User: What surface does this minibinder cover on its target, an ArsR family transcriptional regulator from Planctomycetia?

Target: MIDELELLRQTPVLRKLLGHYAQLAGHDRTAWQDRLMQLDELPPREMTRLHGELIAFNWLEQNTAGCPGLRQGVVPCCYRVTTAGLRALKQADED

Starting binder: SSFDRERIMEMLREAEKDPEVRRIVEQFTDIEPGQVGGRPFVALTREDENGKFEESFIPLPPQ

In silico complex, binder last:
Amino acid sequence: MIDELELLRQTPVLRKLLGHYAQLAGHDRTAWQDRLMQLDELPPREMTRLHGELIAFNWLEQNTAGCPGLRQGVVPCCYRVTTAGLRALKQADED
Amino acid sequence: SSFDRERIMEMLREAEKDPEVRRIVEQFTDIEPGQVGGRPFVALTREDENGKFEESFIPLPPQ
Repeated sequence: MIDELELLRQTPVLRKLLGHYAQLAGHDRTAWQDRLMQLDELPPREMTRLHGELIAFNWLEQNTAGCPGLRQGVVPCCYRVTTAGLRALKQADED
Repeated sequence: SSFDRERIMEMLREAEKDPEVRRIVEQFTDIEPGQVGGRPFVALTREDENGKFEESFIPLPPQ
């Protein structure tokens, strides 16, 4: 059984990635943010997997419909922390 | 991570019976299965000839 908060507490790079998007949100949580392309020199495949993991927990969301160019070949890597993601990050830090 | 990549790829093949899912998958060149907290997914990635990176994620139902 996986406790989502415990996984977040025990996975520093996942916390760093979620924290990055939380910091970018600031006071405007509706704004879409560019994808973080590099973190701790992780391989690109790992960056992809970490984004997928945050999305799977509903802590991060991707906007493919509102970003230019997915169907036109321009990469719309737009992401935004969710309210659940902000709560998870706060709860992981409170321990 | 300790997850069954072959099982997740089979789940994707089942999801591709939906034409909208298949249309999305066919736009990408690489498929990376993943699972976290019992939640399987696939990540779809590509780069165009200019190095522009693109990715999409398809959640899969837990089995």

Model: The binder's three strands cover the target's helical stretch from R45 to F57, reaching nearby E4, loop residues R35 and M37, and strand residues Q62 and Y79. Every structure and effect on binding described here is computed, not measured. Each design is compared with the template, the best binder so far.

User: Binder F53, on the third strand, rests against target R35 and M37. Is binding diminished in the F53L design?

Model: Yes, predicted binding is greatly diminished. No reliable placement emerges for the binder, so I can only infer that leucine cannot replace the ring's broad surface.

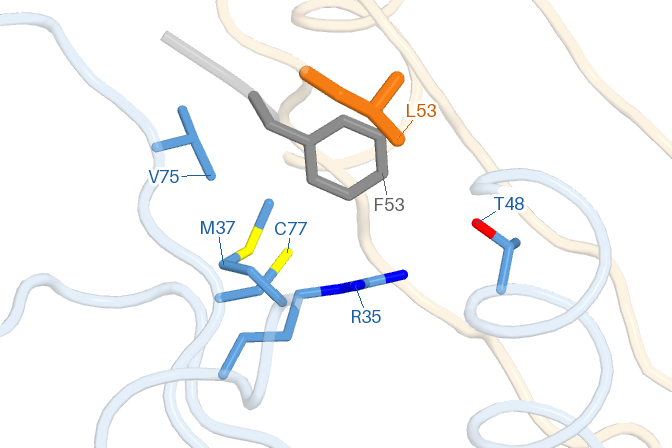
F53L near target R35 and M37, with the old side chain gray, the new one orange and target residues blue. Only one of the repeated predictions is pictured each time, with dashes for its possible hydrogen bonds; only those that persist from model to model count as bonds in the text.

User: Binder F41, on the second strand, lies over target G52, E53 and A56. What verdict would you give F41H?

Model: Unfavourable; predicted binding drops sharply. The binder's position becomes uncertain, perhaps because a polar ring suits this shallow glycine and alanine patch poorly.

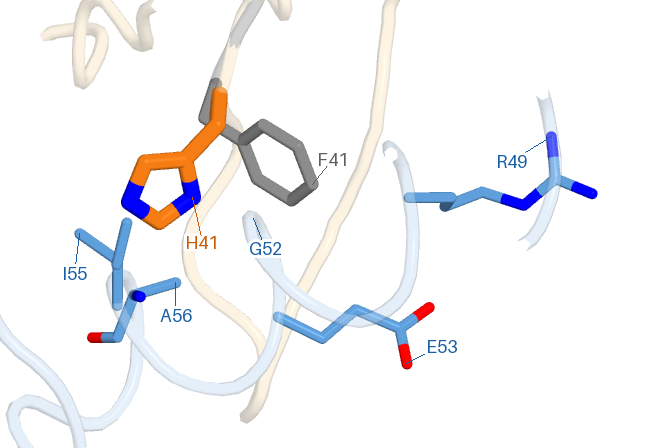
F41H laid onto the template's pose, near target G52, E53 and A56.

User: Nearby, binder A43 grazes target T48. Does binding get worse or better with A43L?

Model: Much worse, by prediction. There is no dependable bound arrangement to inspect, but leucine may be too bulky here.

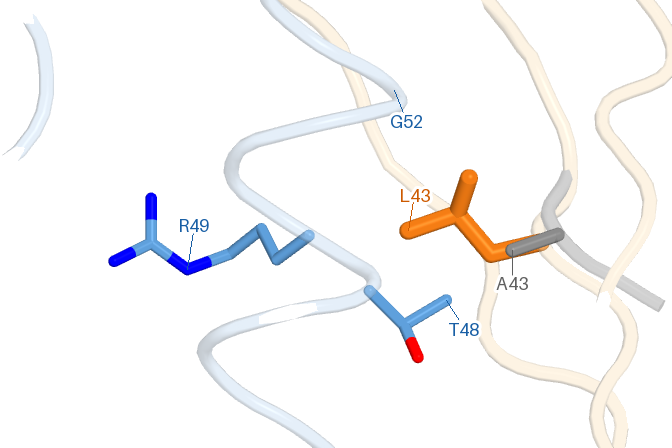
A43L with target T48, R49 and G52.

User: Binder E32, on the first strand, forms salt bridges with target R45 and R49. Does E32D give better affinity than the template has?

Model: Yes, better predicted affinity, so this becomes the template. Aspartate keeps only the R45 bridge, while binder F57 gains contact with target T48. The shorter side chain may let the strands settle more comfortably.

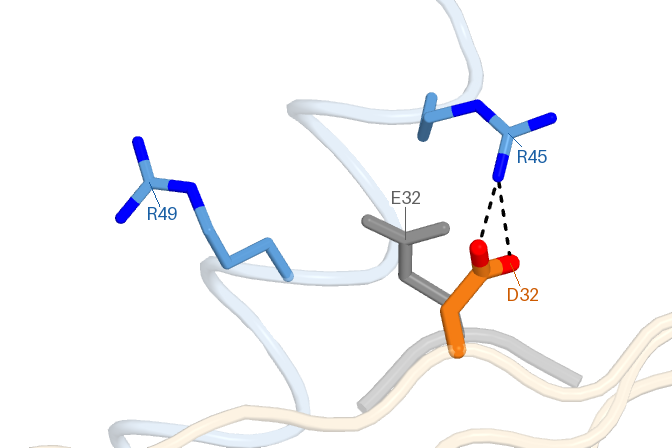
E32D with target R45 and R49.

User: Binder E54, on the third strand, has no lasting target contact in this template. Is binding worse or better with E54S?

Model: Neither; computed binding is about unchanged, and E54 stays. Serine only brushes target V74, V75 and C77, apparently too lightly to matter.

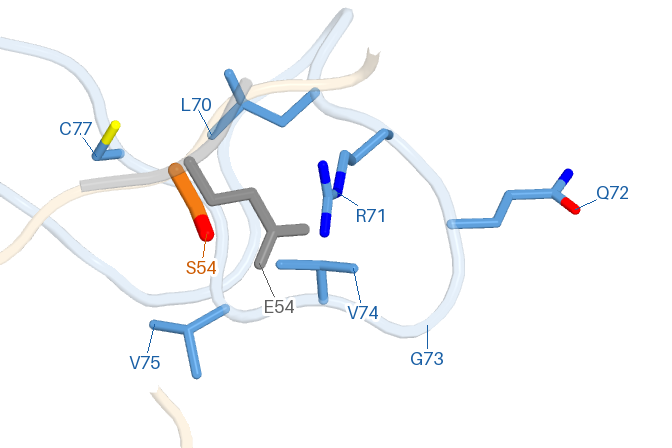
E54S with target V74, V75 and C77.

User: Binder G34, on the first strand, also lacks a stable contact. Does G34F diminish binding?

Model: No, predicted binding is greatly enhanced, and the mutation joins the template. The ring lies against target R45 and R49, and binder K52 picks up target P76. Aromatic rings pair well with arginine's flat, charged end, which may explain the gain.

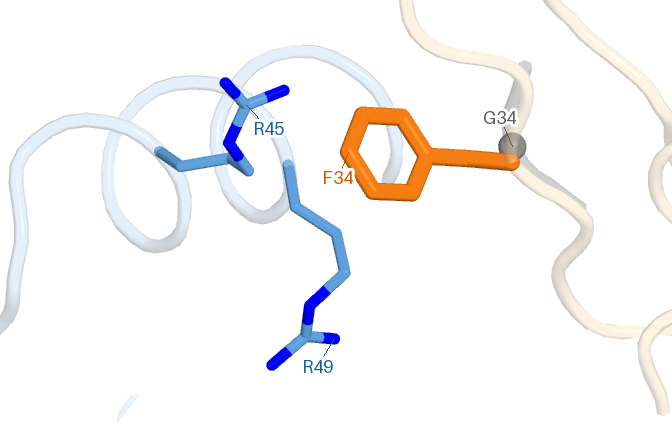
G34F with target R45 and R49.

User: Binder S56, on the third strand, just reaches target Q62. What is your verdict on S56R?

Model: Favourable; modelled binding goes up, and R56 is carried forward. It leans on target T64, probably using reach that serine lacks.

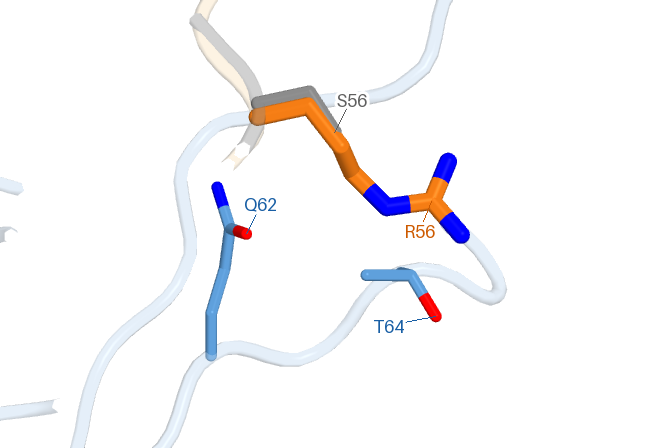
S56R with target Q62 and T64.

User: Binder D32 has its salt bridge to target R45. Does binding get worse or better with D32L?

Model: Far worse, the prediction says. Leucine touches target T48 but loses the bridge. Binder V36 gains target A56, while binder R39 and F41 lose target F57 and E53, respectively. A branched hydrocarbon seems a poor partner for R45.

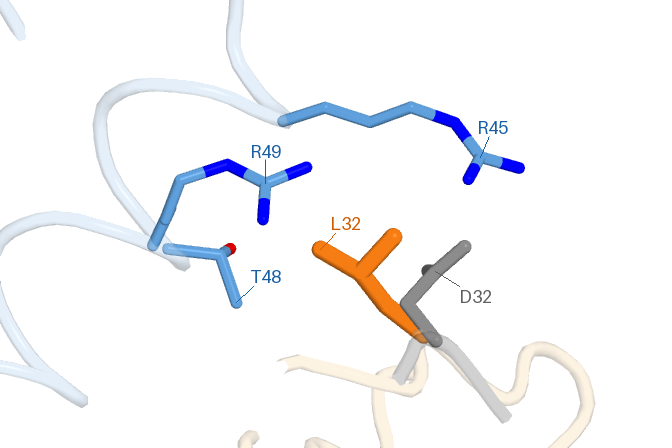
D32L with target R45, T48 and R49.

User: Does D32K, reversing the charge at that same bridge, improve affinity over the template?

Model: No, expected affinity is poorer. Lysine still lies against target R45, but presumably trades attraction for repulsion.

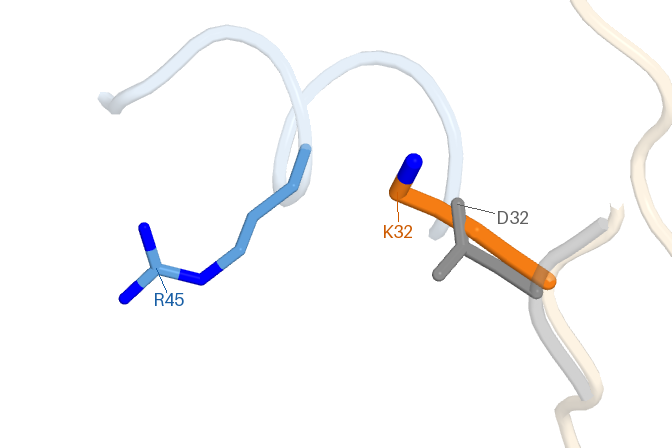
D32K with target R45.

User: Binder E54 now skims target V75 and C77. Is binding worse or better with E54S on this template?

Model: Neither, as modelled, so the template stands. Serine grazes target G69, and binder R5 comes near the like-charged target R45, with little apparent net effect.

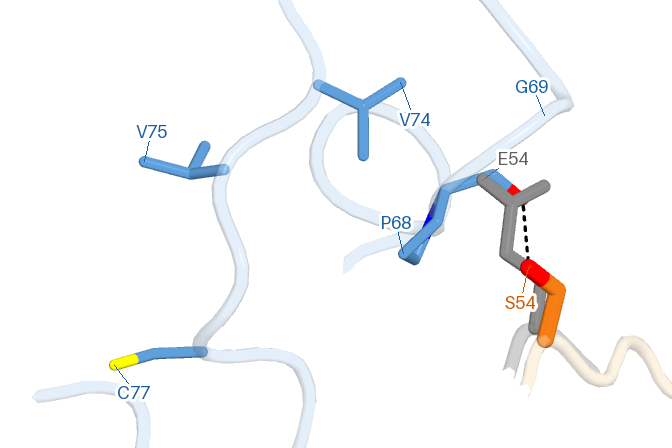
E54S with target G69, V75 and C77.

User: Binder F57, on the third strand, nestles among target T48, H51, G52 and I55. Is binding diminished with F57M?

Model: Yes, predicted binding falls steeply. Methionine meets the same residues and adds a backbone hydrogen bond to target Q62, though binder R39 loses target F57. A flexible chain probably fills this site less well than a rigid ring.

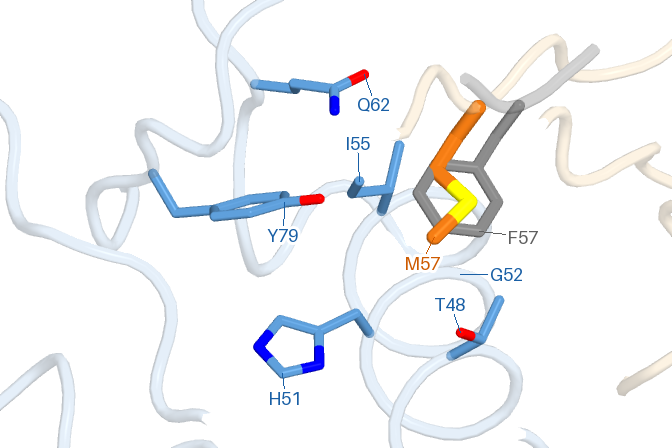
F57M with target T48, H51, G52, I55 and Q62.

User: How would you judge F41V, which shrinks the binder residue covering target G52, E53 and A56?

Model: Unfavourable; computed binding goes down. Valine scarcely reaches G52 and A56, and the binder shifts. Its D32 gains a bridge to target R49, but its R5 approaches that same positive residue, and its E55 loses packing against target R35. Together with F41H, this suggests a need for both size and nonpolar character.

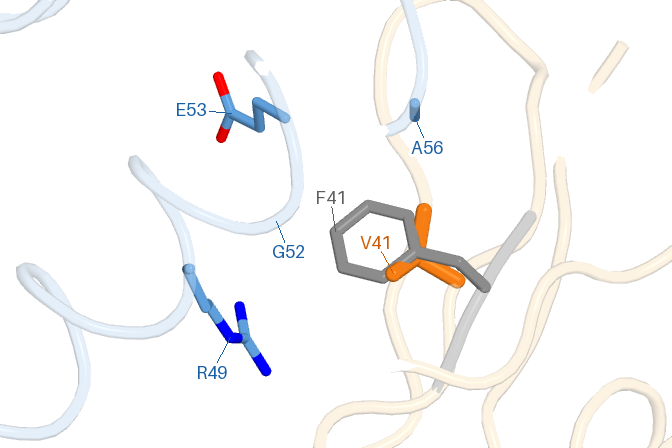
F41V with target R49, G52, E53 and A56.

User: Binder A43 still only grazes target T48. Does A43L give better affinity than the current template has?

Model: No, far poorer predicted affinity. Leucine presses against T48, while binder F41 loses target G52 and E53. The extra bulk plausibly props the strand away from the helix.

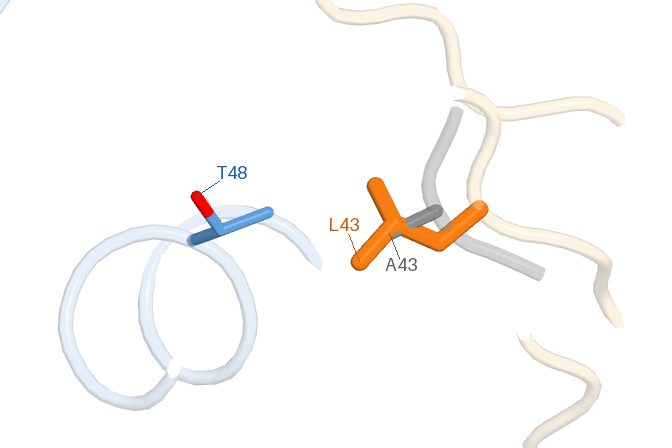
A43L with target T48.

User: Is binding worse or better with D32Y, which replaces the binder's acid facing target R45?

Model: Neither; predicted binding holds about level, and D32 stays. Tyrosine rests on R45, so contact between ring and arginine may make up for the lost salt bridge.

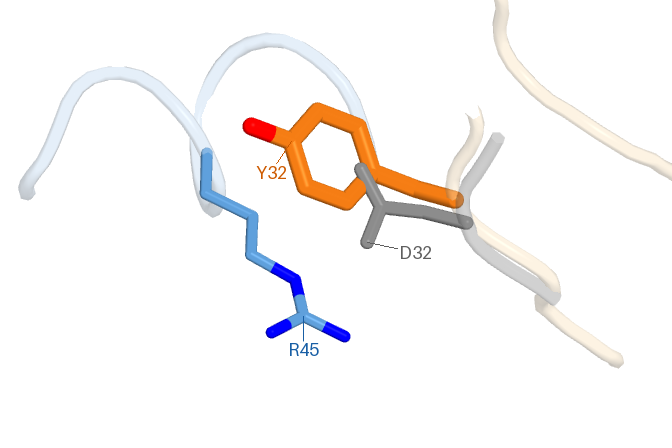
D32Y with target R45.

User: Binder K52, on the third strand, sits near the like-charged target R71. Does K52N diminish binding?

Model: No, modelled binding is about the same, and the template keeps K52. Asparagine lightly touches target Q72, G73 and V74. The repulsion it removes is presumably weak.

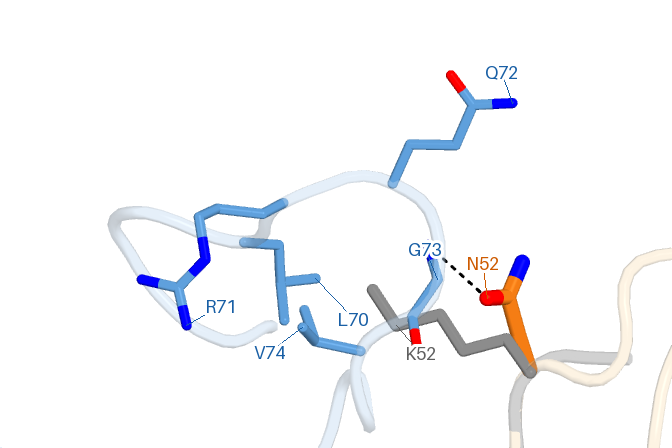
K52N with target R71, Q72, G73 and V74.

User: Binder D48, on the second strand, makes no consistent target contact. What verdict does D48E get?

Model: Neutral; predicted binding is flat, and the mutation is not kept. Glutamate carries the same charge and likewise finds no regular partner.

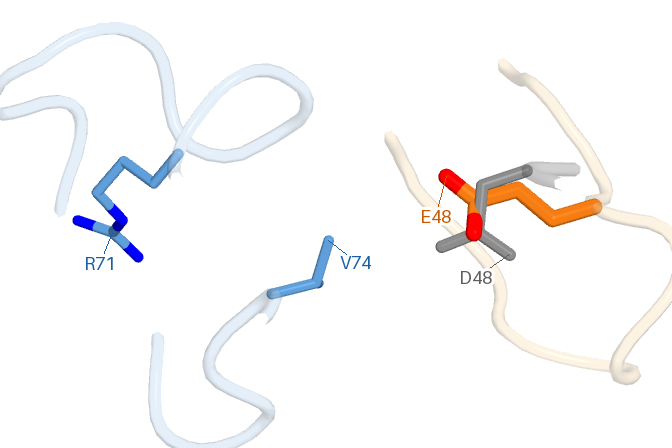
D48E with target R71 and V74.

User: Binder R39, on the second strand, forms a salt bridge with target E4, hydrogen-bonds to the backbone of target A56 and lies against target F57. Does binding get worse or better with R39D?

Model: Much worse, according to the prediction. Aspartate loses all those contacts, and binder F41 loses target E53, although binder V36 gains target A56. A short acid probably fails on both reach and charge.

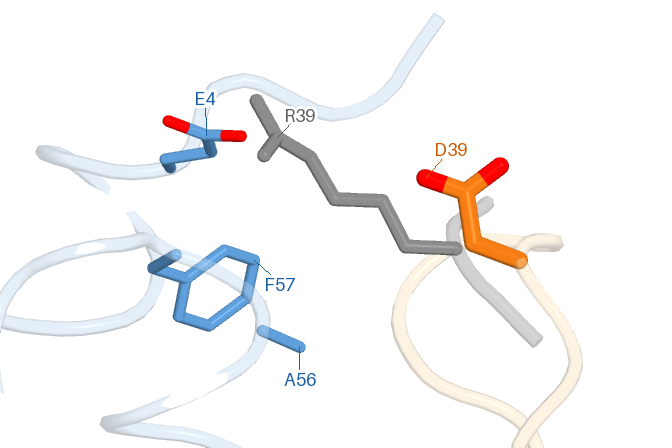
R39D with target E4, A56 and F57.

User: Which design is best overall?

Model: E32D/G34F/S56R, which has a confidently modelled interface and is predicted to bind far better than the starting binder.

Its sequence is: SSFDRERIMEMLREAEKDPEVRRIVEQFTDIDPFQVGGRPFVALTREDENGKFEERFIPLPPQ

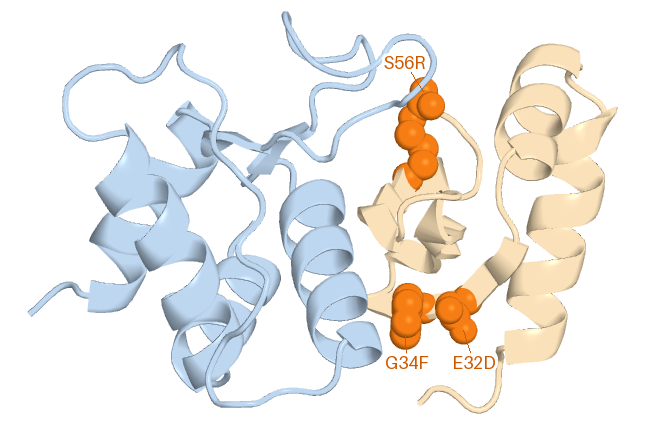
The whole final complex, with the target pale blue, the binder pale orange and the E32D/G34F/S56R side chains as orange spheres.

User: What does this target want from a binder?

Model: The predictions favor aromatic rings across the interface: binder F34 against target R45 and R49, F41 over target G52, E53 and A56, F57 beside target H51 and I55, and F53 on target R35 and M37.

They also favor arginine at binder position 39, reaching target E4, and at 56, reaching target T64. At binder position 32, aspartate or tyrosine serves about equally against target R45. Binder V36 covers target E53 and F57, and binder E55 makes polar links to target R35, T48, Q62 and Y79, but no mutation tests either.

The predictions argue against swapping those phenylalanines for smaller, polar or flexible side chains, putting leucine or lysine at 32, reversing the charge at 39, or adding bulk at 43. The mutations tried at binder positions 48, 52 and 54 make little predicted difference.